Side-chain replacements in an antibody Fv directed at PriB

The target was PriB, a bacterial protein that helps restart stalled DNA replication. The modelled site comprised several strands, an adjacent helical segment and the acidic C-terminal tail.

Target sequence: MVTTNRLVLSGTVCKTPVRKVSPSGIPHCQFVLEHRSTQQEAGFSRQTWCRMPIVVSGQQSQALTHSITVGSQLTVEGFISCHQGRNGLNKLVLHAEQIEFIDSGD

Starting Fv: VH: EVQLVQSGAEVKKPGSSVKVSCKASGYIFSHRSISWVRQAPGQGLEWMGEIVLLQGKTYYAQKFQGRVTITADESTSTAYMELSSLRSEDTAVYYCARTRFLTGALDYWGQGTLVTVSS VL: NFMLTQPHSVSESPGKTVTISCTRSSGSIISDYVQWYQQRPGSAPTTVIYRDSDRASGVPDRFSGSIDSSSNSASLTISGLKTEDEADYYCQSKDRSTRLTVFGGGTKLTVL

This is the structural model for those sequences.
Amino acid sequence: MVTTNRLVLSGTVCKTPVRKVSPSGIPHCQFVLEHRSTQQEAGFSRQTWCRMPIVVSGQQSQALTHSITVGSQLTVEGFISCHQGRNGLNKLVLHAEQIEFIDSGD
Amino acid sequence: EVQLVQSGAEVKKPGSSVKVSCKASGYIFSHRSISWVRQAPGQGLEWMGEIVLLQGKTYYAQKFQGRVTITADESTSTAYMELSSLRSEDTAVYYCARTRFLTGALDYWGQGTLVTVSS
Amino acid sequence: NFMLTQPHSVSESPGKTVTISCTRSSGSIISDYVQWYQQRPGSAPTTVIYRDSDRASGVPDRFSGSIDSSSNSASLTISGLKTEDEADYYCQSKDRSTRLTVFGGGTKLTVL
Repeated sequence: MVTTNRLVLSGTVCKTPVRKVSPSGIPHCQFVLEHRSTQQEAGFSRQTWCRMPIVVSGQQSQALTHSITVGSQLTVEGFISCHQGRNGLNKLVLHAEQIEFIDSGD
Repeated sequence: EVQLVQSGAEVKKPGSSVKVSCKASGYIFSHRSISWVRQAPGQGLEWMGEIVLLQGKTYYAQKFQGRVTITADESTSTAYMELSSLRSEDTAVYYCARTRFLTGALDYWGQGTLVTVSS
Repeated sequence: NFMLTQPHSVSESPGKTVTISCTRSSGSIISDYVQWYQQRPGSAPTTVIYRDSDRASGVPDRFSGSIDSSSNSASLTISGLKTEDEADYYCQSKDRSTRLTVFGGGTKLTVL
């Protein structure tokens, strides 16, 4: 049956989105979401942070990215996968399926 | 402050159409969805559909597919719901509501628009 | 698609506690967030609980939301009942696969 792979992450875009087209002709928009929060773990408060590479793939999905710039605050939902980078090291990427802006008063 | 202001009450004949407007203010219009929900007299809430402005997509409840059209004008921050082939069973209060797309929460509601369908 | 089933009515005395159930017909209640709305007579609905258990701004802490995966249901609990709590209450979820929204049938709360 279907194996669950869902990640929801909120953060701030910290690198200018980059648009590319793969050799197969599929458009992609890539950016990085910086997350910072305080979480409870084992009865203690823990400051957490990460920079998550985000990719938005496919022609129809590019509309999600039209207003995204450095400093945009977003909640992103999608699935994660490891990608082998240029130097052979794996990097974790969040494949965005849904994006919602975080606005004042949220 | 977030406000959703709807157009006024309407009286319609069976077989006609109605178009209700919902003017949004107090937030960035394209950053949230708008849902339409109706309530017949003495009845519960019935979701009709949602327009997701960021995606340019519209979702409709199966019951209304083919009869309802939901649109928006970003330049005026106004959403519209048009219901065609009206019947007496369509007599209801029609609400627009700002919707968080990811969670589905309807966090702000318009005042409602009474549509009466009578022969 | 799934349905959300609520009792048609509940009643309880001022100062007491009432629980309104919301049972999901197919798929798991934990798959999609549950919201709760209050509608007083003649008024538009207002949000009281979102994301299962988060209170909307201005909602007293005597309102609480919870999820019970074993019964596949959500619950709205109102403690210290006041006569002003007399209203219709609706649960709601959004089906993550279809993006369609489902409301429960509503529960009339009477405070005697």

All structures and binding outcomes were computed, and none was measured. VH and VL residues are numbered sequentially along each chain. Each round modified the best design so far, called the parent.

Round 1 combined VH Leu54→Ile and Arg98→Leu. In CDR-H2, Leu54 had rested against target Leu64 and Phe101, while Arg98, in CDR-H3, had grazed target Asp106. The variant was predicted to bind far less tightly than the parent and was dropped. It could not be placed reliably on PriB, so contacts offered no explanation.

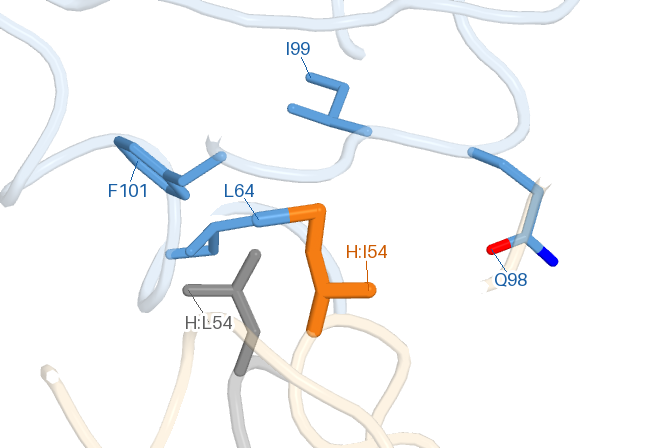
VH Leu54→Ile, with the old side chain in gray, the new in orange, and target Leu64, Gln98, Ile99 and Phe101 in blue. In every panel, a dashed line is a polar contact in that particular model; the text counts only contacts that most of the models share.

Round 2 made VH Arg32→Lys and Arg100→Leu, with VL Tyr50→His at a noncontacting framework position. Arg32, in CDR-H1, had hydrogen-bonded to the target Phe101 backbone and paired with target Asp103 and Asp106. Arg100, in CDR-H3, had paired with target Glu100. Computationally, the variant bound comparably to the parent, which was retained. Lys32 kept the backbone bond and the Asp106 bridge. Leu100 gave up its predecessor's salt bridge, a loss perhaps offset by a new one between VL Arg99 and target Glu77.

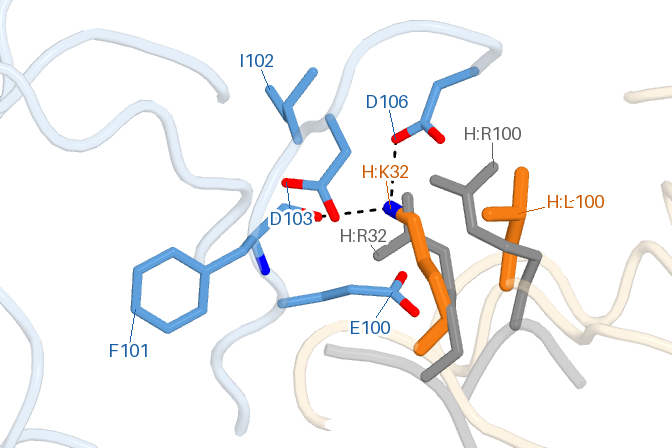
VH Arg32→Lys and Arg100→Leu beside target Glu100, Phe101, Asp103 and Asp106.

Round 3 introduced VH Ile28→Lys, Arg32→His and Leu102→Lys. Ile28 had brushed target Asp103, Arg32 had held the tail, and Leu102, in CDR-H3, had covered target Thr75, Gln98 and Glu100. Predicted binding deteriorated, and the parent stood. In a shifted pose, Lys28 hydrogen-bonded to target Ser67, but His32 made no lasting contact and Lys102 offered only a backbone hydrogen bond. Histidine, shorter and mostly uncharged, probably suited the acidic tail poorly, and lost strand packing may have added to the cost.

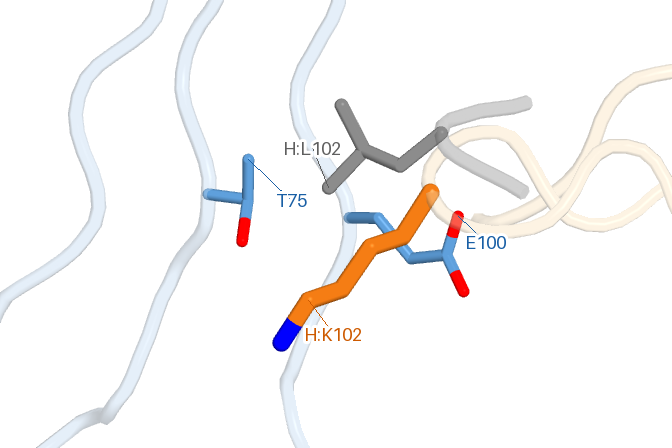
VH Leu102→Lys near target Thr75 and Glu100, with the parent superimposed on the new pose.

Round 4 paired VH Arg100→Lys with VL Arg96→Asn. The former arginine had bridged to target Glu100, and the latter, in CDR-L3, had lain near the like-charged target Arg6. The variant was expected to bind about equally and was not kept. Lys100 lay against target Asp106. The Arg6 repulsion disappeared and VL Arg99 paired with target Glu77, possibly balancing the loss of bridges to target Glu100 and Asp103.

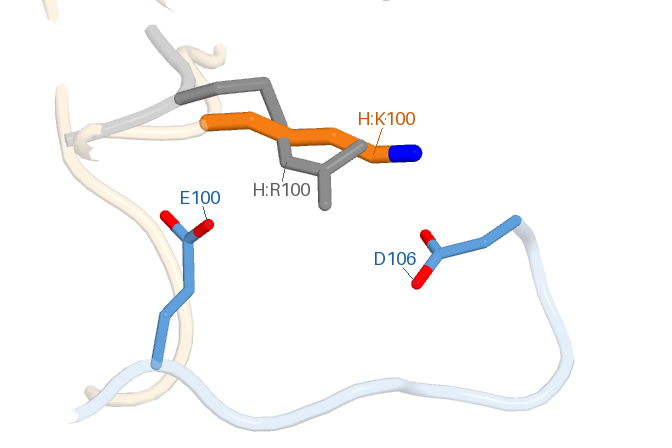
VH Arg100→Lys with target Glu100 and Asp106.

Round 5 tested VH His31→Ile and Arg100→Trp. His31 had contacted target Phe101 and hydrogen-bonded to target Asp103, while Arg100 had paired with target Glu100. Modelled recognition was far poorer than in the parent, which remained. No dependable pose emerged, although placing two hydrophobic side chains beside target carboxylates was a plausible cause.

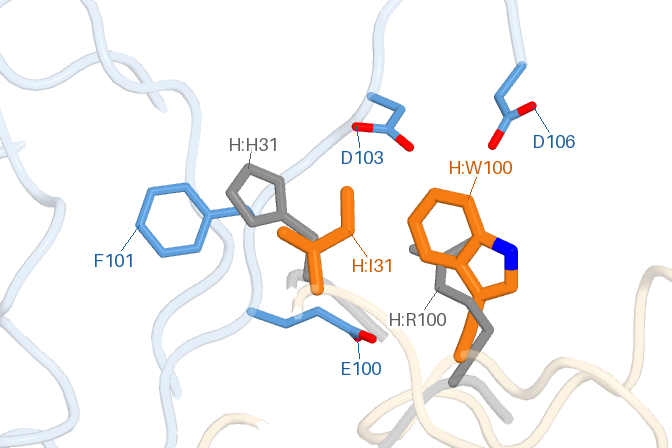
VH His31→Ile and Arg100→Trp with target Glu100, Phe101, Asp103 and Asp106.

Round 6 combined VH Arg32→Tyr, Arg100→Val and Leu102→Phe with VL Thr101→Val. The arginines had formed salt bridges and Leu102 had covered the strands, whereas Thr101 had no stable contact. The replacements severely compromised predicted affinity and were discarded. Phe102 extended the packing to target Glu77 and Ile99, and Tyr32 hydrogen-bonded to target Asp106. Losing both positive charges beside this acidic surface may have outweighed those contacts.

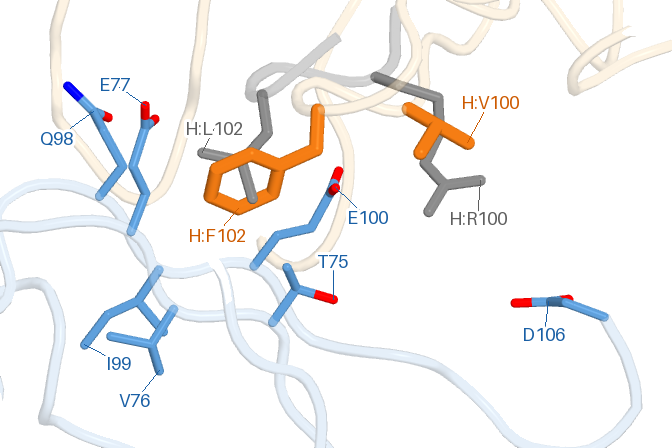
VH Leu102→Phe and Arg100→Val among target Thr75, Glu77, Gln98, Ile99, Glu100 and Asp106.

Round 7 made VH Val52→Glu, Gln55→Lys, Arg100→Leu and Leu102→Phe. Val52 had lacked a steady partner, Gln55 had touched target Leu64 and hydrogen-bonded to target Gln98, and Arg100 and Leu102 had engaged the strands around target Glu100. The complex was predicted to be tighter, and the variant became the parent. Glu52 met target Gln98, Lys55 stayed against target Leu64, and VL Arg99 paired with target Glu77. Phe102 spread across target Thr75, Glu77, Gln98, Ile99 and Glu100. Its broader coverage may have paid off with VH Arg32 still present, but its effect was not isolated.

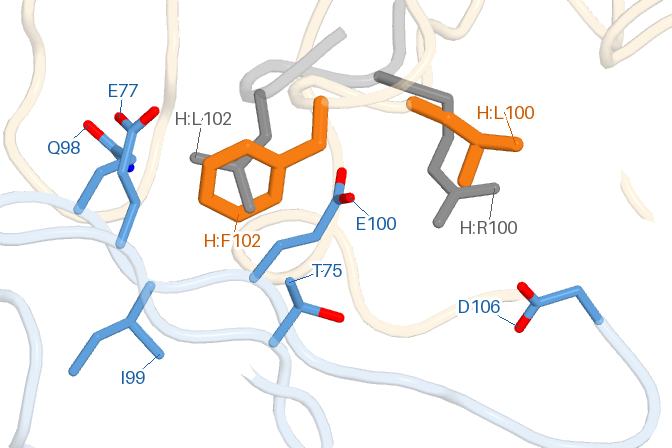
VH Leu102→Phe and Arg100→Leu among target Thr75, Glu77, Gln98, Ile99, Glu100 and Asp106.

Round 8 introduced VH Arg32→Lys, Glu52→Val and Phe102→Leu, plus VL Val34→Leu away from the contacts. Arg32 had bonded to the target Phe101 backbone, and Glu52 and Phe102 had both met target Gln98. In the computation, the variant compared very unfavorably with the parent and was rejected. Val52 lost touch with PriB, and Leu102 no longer reached target Glu77 or Ile99. Because Lys32 had been tolerated in round 2, the reversions were likelier causes, though VL Leu34 could not be excluded.

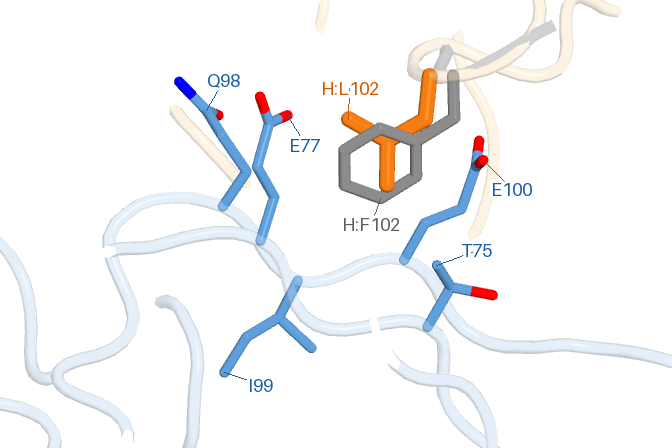
VH Phe102→Leu over target Thr75, Glu77, Gln98, Ile99 and Glu100.

Round 9 combined VH Arg32→Lys and Ala105→Tyr with VL Tyr50→His. Only Arg32 had made a steady contact, with the target Phe101 backbone. Computed binding improved, and all three replacements were carried forward. Lys32 kept that bond and added a salt bridge to target Asp106, while VH Lys55 reached the backbone of target Glu97. These polar contacts may have helped, as may indirect effects of Tyr105 and His50, neither of which engaged PriB.

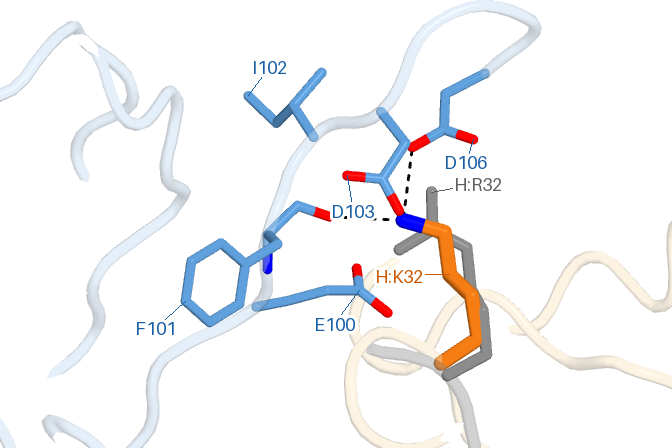
VH Arg32→Lys beside target Phe101, Ile102, Asp103 and Asp106.

Round 10 tested VH Glu52→Val and Lys55→Phe with VL Arg96→Phe. Glu52 had touched target Gln98, Lys55 had contacted target Leu64 and Glu97, and Arg96 had no regular partner. The variant was expected to bind worse and was set aside. Phe55 lay between the target's helix and strand, and Phe96 met target Arg6 and Val8. The added packing apparently did not repay the lost Glu97 hydrogen bond, the weaker Gln98 contact at VH position 52 and the approach of VL Arg99 to target Arg6.

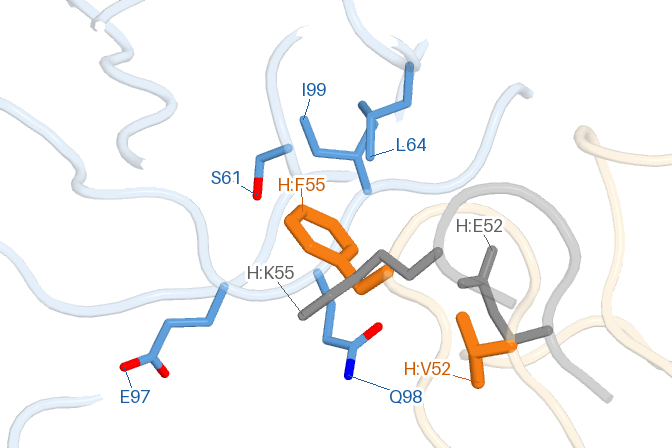
VH Lys55→Phe and Glu52→Val with target Ser61, Leu64, Glu97, Gln98 and Ile99.

Round 11 made VH His31→Phe, Lys55→Met and Phe102→Gln. His31 and Lys55 had hydrogen-bonded to target Asp103 and Glu97, respectively, and Phe102 had covered the strands. Predicted recognition was much poorer, leaving the parent unchanged. Phe31 and Met55 touched the target's helix but lacked those hydrogen bonds. Gln102 reached target Val8 yet gave up the ring's broad packing. These losses probably acted together.

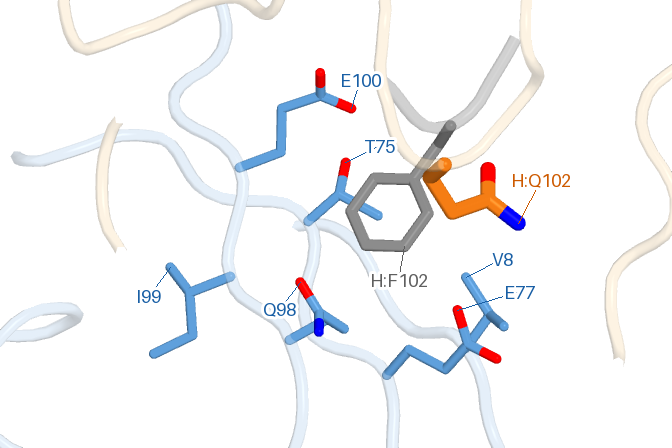
VH Phe102→Gln with target Val8, Thr75, Glu77, Gln98, Ile99 and Glu100.

Round 12 introduced VH Lys32→His, Leu54→Trp, Thr99→Gln and Phe102→Asn. Lys32 had held the tail, and Leu54 had nestled against target Leu64, Ile99 and Phe101. Thr99 had skimmed target Glu100, and Phe102 had spanned the strands. Computed affinity was greatly compromised, and the variant was dropped. Its pose was too uncertain to interpret, although His32 and a polar residue at VH position 102 had accompanied earlier declines.

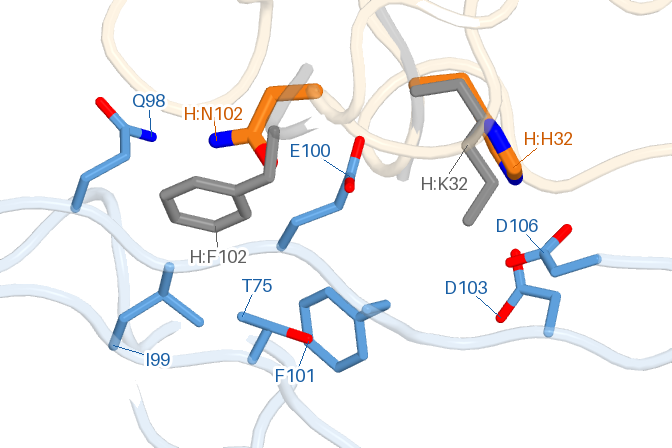
VH Phe102→Asn and Lys32→His near target Thr75, Gln98, Glu100, Phe101 and Asp106, with the variant superimposed on the parent's pose.

Round 13 combined VH Leu54→Phe, Lys55→Arg, Tyr59→Asp and Leu100→Tyr. Leu54 and Lys55 had shared target Leu64, while Tyr59 and Leu100 had lightly touched target Gln98 and Glu100, respectively. The modelled complex was less tight, so the parent was kept. The pose shifted, with Phe54 reaching target Val56, Arg55 hydrogen-bonding to target Ser61 and nearby backbone, and Tyr100 bonding to target Asp106. Asp59 made no steady contact, and VH Phe102 left target Ile99. With so much gained, the contacts did not readily explain the decline.

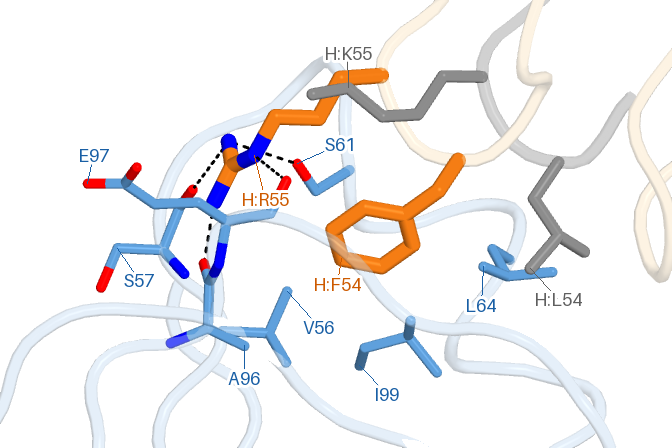
VH Leu54→Phe and Lys55→Arg among target Val56, Ser57, Ser61, Leu64, Ala96 and Glu97.

Round 14 paired VH Leu53→Pro with VH Asp107→Pro. Leu53, in CDR-H2, had made no persistent contact, and Asp107, in CDR-H3, had sat near the like-charged target Asp106. Computationally, the variant bound more favorably than the parent and replaced it. In a shifted pose, Pro53 and VH Ser30 met target Leu64, and VH His31 exchanged its hydrogen bond to target Asp103 for one to target Ser67. Pro107 did not engage PriB. Relief of charge repulsion, closer helix packing and stiffer loops were all possible contributors.

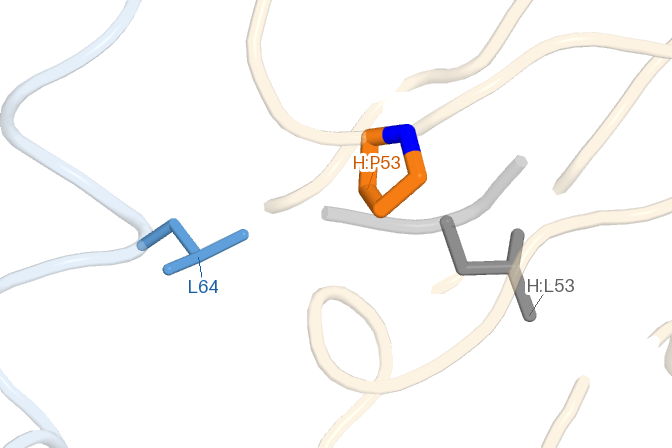
VH Leu53→Pro beside target Leu64.

Round 15 tested VH Tyr59→Asn, Leu100→Lys and Phe102→Trp. Tyr59 had hydrogen-bonded to target Gln98, Leu100 had lain against target Glu100 and Asp106, and Phe102 had covered the strands, including target Val8. Predicted binding deteriorated sharply, and the parent was retained. Lys100 gained a bridge to target Asp106, but Asn59 lost the hydrogen bond, Trp102 missed Val8, and VH Ser30 left target Leu64. Shortening residue 59 or enlarging the ring may have spoiled the fit.

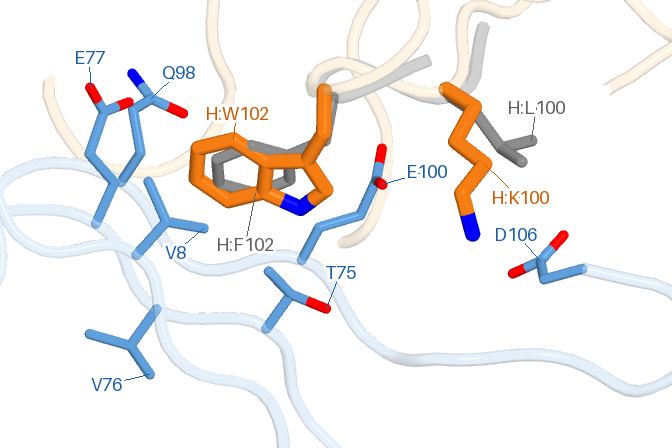
VH Phe102→Trp and Leu100→Lys with target Val8, Thr75, Glu77, Gln98, Glu100 and Asp106.

The round 14 variant was the best overall and was predicted to bind far better than the starting Fv. It carried VH Arg32→Lys, Val52→Glu, Leu53→Pro, Gln55→Lys, Arg100→Leu, Leu102→Phe, Ala105→Tyr and Asp107→Pro, together with VL Tyr50→His.

Final Fv: VH: EVQLVQSGAEVKKPGSSVKVSCKASGYIFSHKSISWVRQAPGQGLEWMGEIEPLKGKTYYAQKFQGRVTITADESTSTAYMELSSLRSEDTAVYYCARTLFFTGYLPYWGQGTLVTVSS VL: NFMLTQPHSVSESPGKTVTISCTRSSGSIISDYVQWYQQRPGSAPTTVIHRDSDRASGVPDRFSGSIDSSSNSASLTISGLKTEDEADYYCQSKDRSTRLTVFGGGTKLTVL

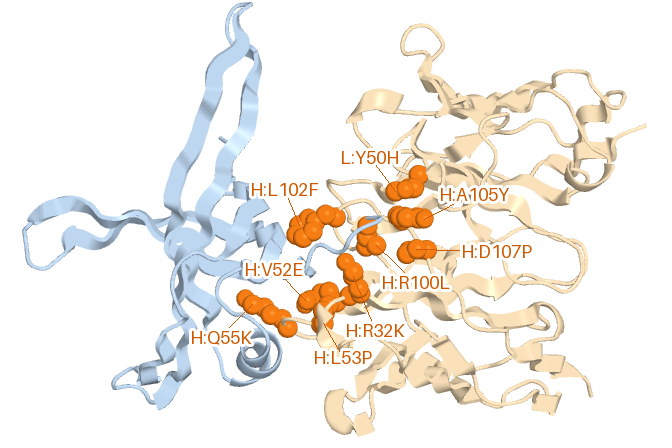
The final complex, with PriB in pale blue, the Fv in pale orange and the side chains that differ from the start as orange spheres.

Because replacements came in groups, preferences at single positions remained inferences. The predictions favored phenylalanine at VH 102, covering the target strands around Thr75, Glu77, Gln98 and Glu100. For the acidic tail, they favored lysine or arginine at VH 32, with VH His31 and Arg98 retained and an uncharged proline at VH 107. Around target Leu64 and Gln98, they favored compact hydrophobic packing from VH Pro53 and Leu54, flanked by the polar VH Glu52, Lys55 and Tyr59. Leucine sufficed at VH 100, and VL Arg99 supplied a charge partner for target Glu77. The predictions disfavored combinations that removed the charge at VH 32, exchanged VH Phe102 for a smaller, polar or bulkier residue, or put aromatic rings at VH 54, 55 or 100, even when those rings added contacts.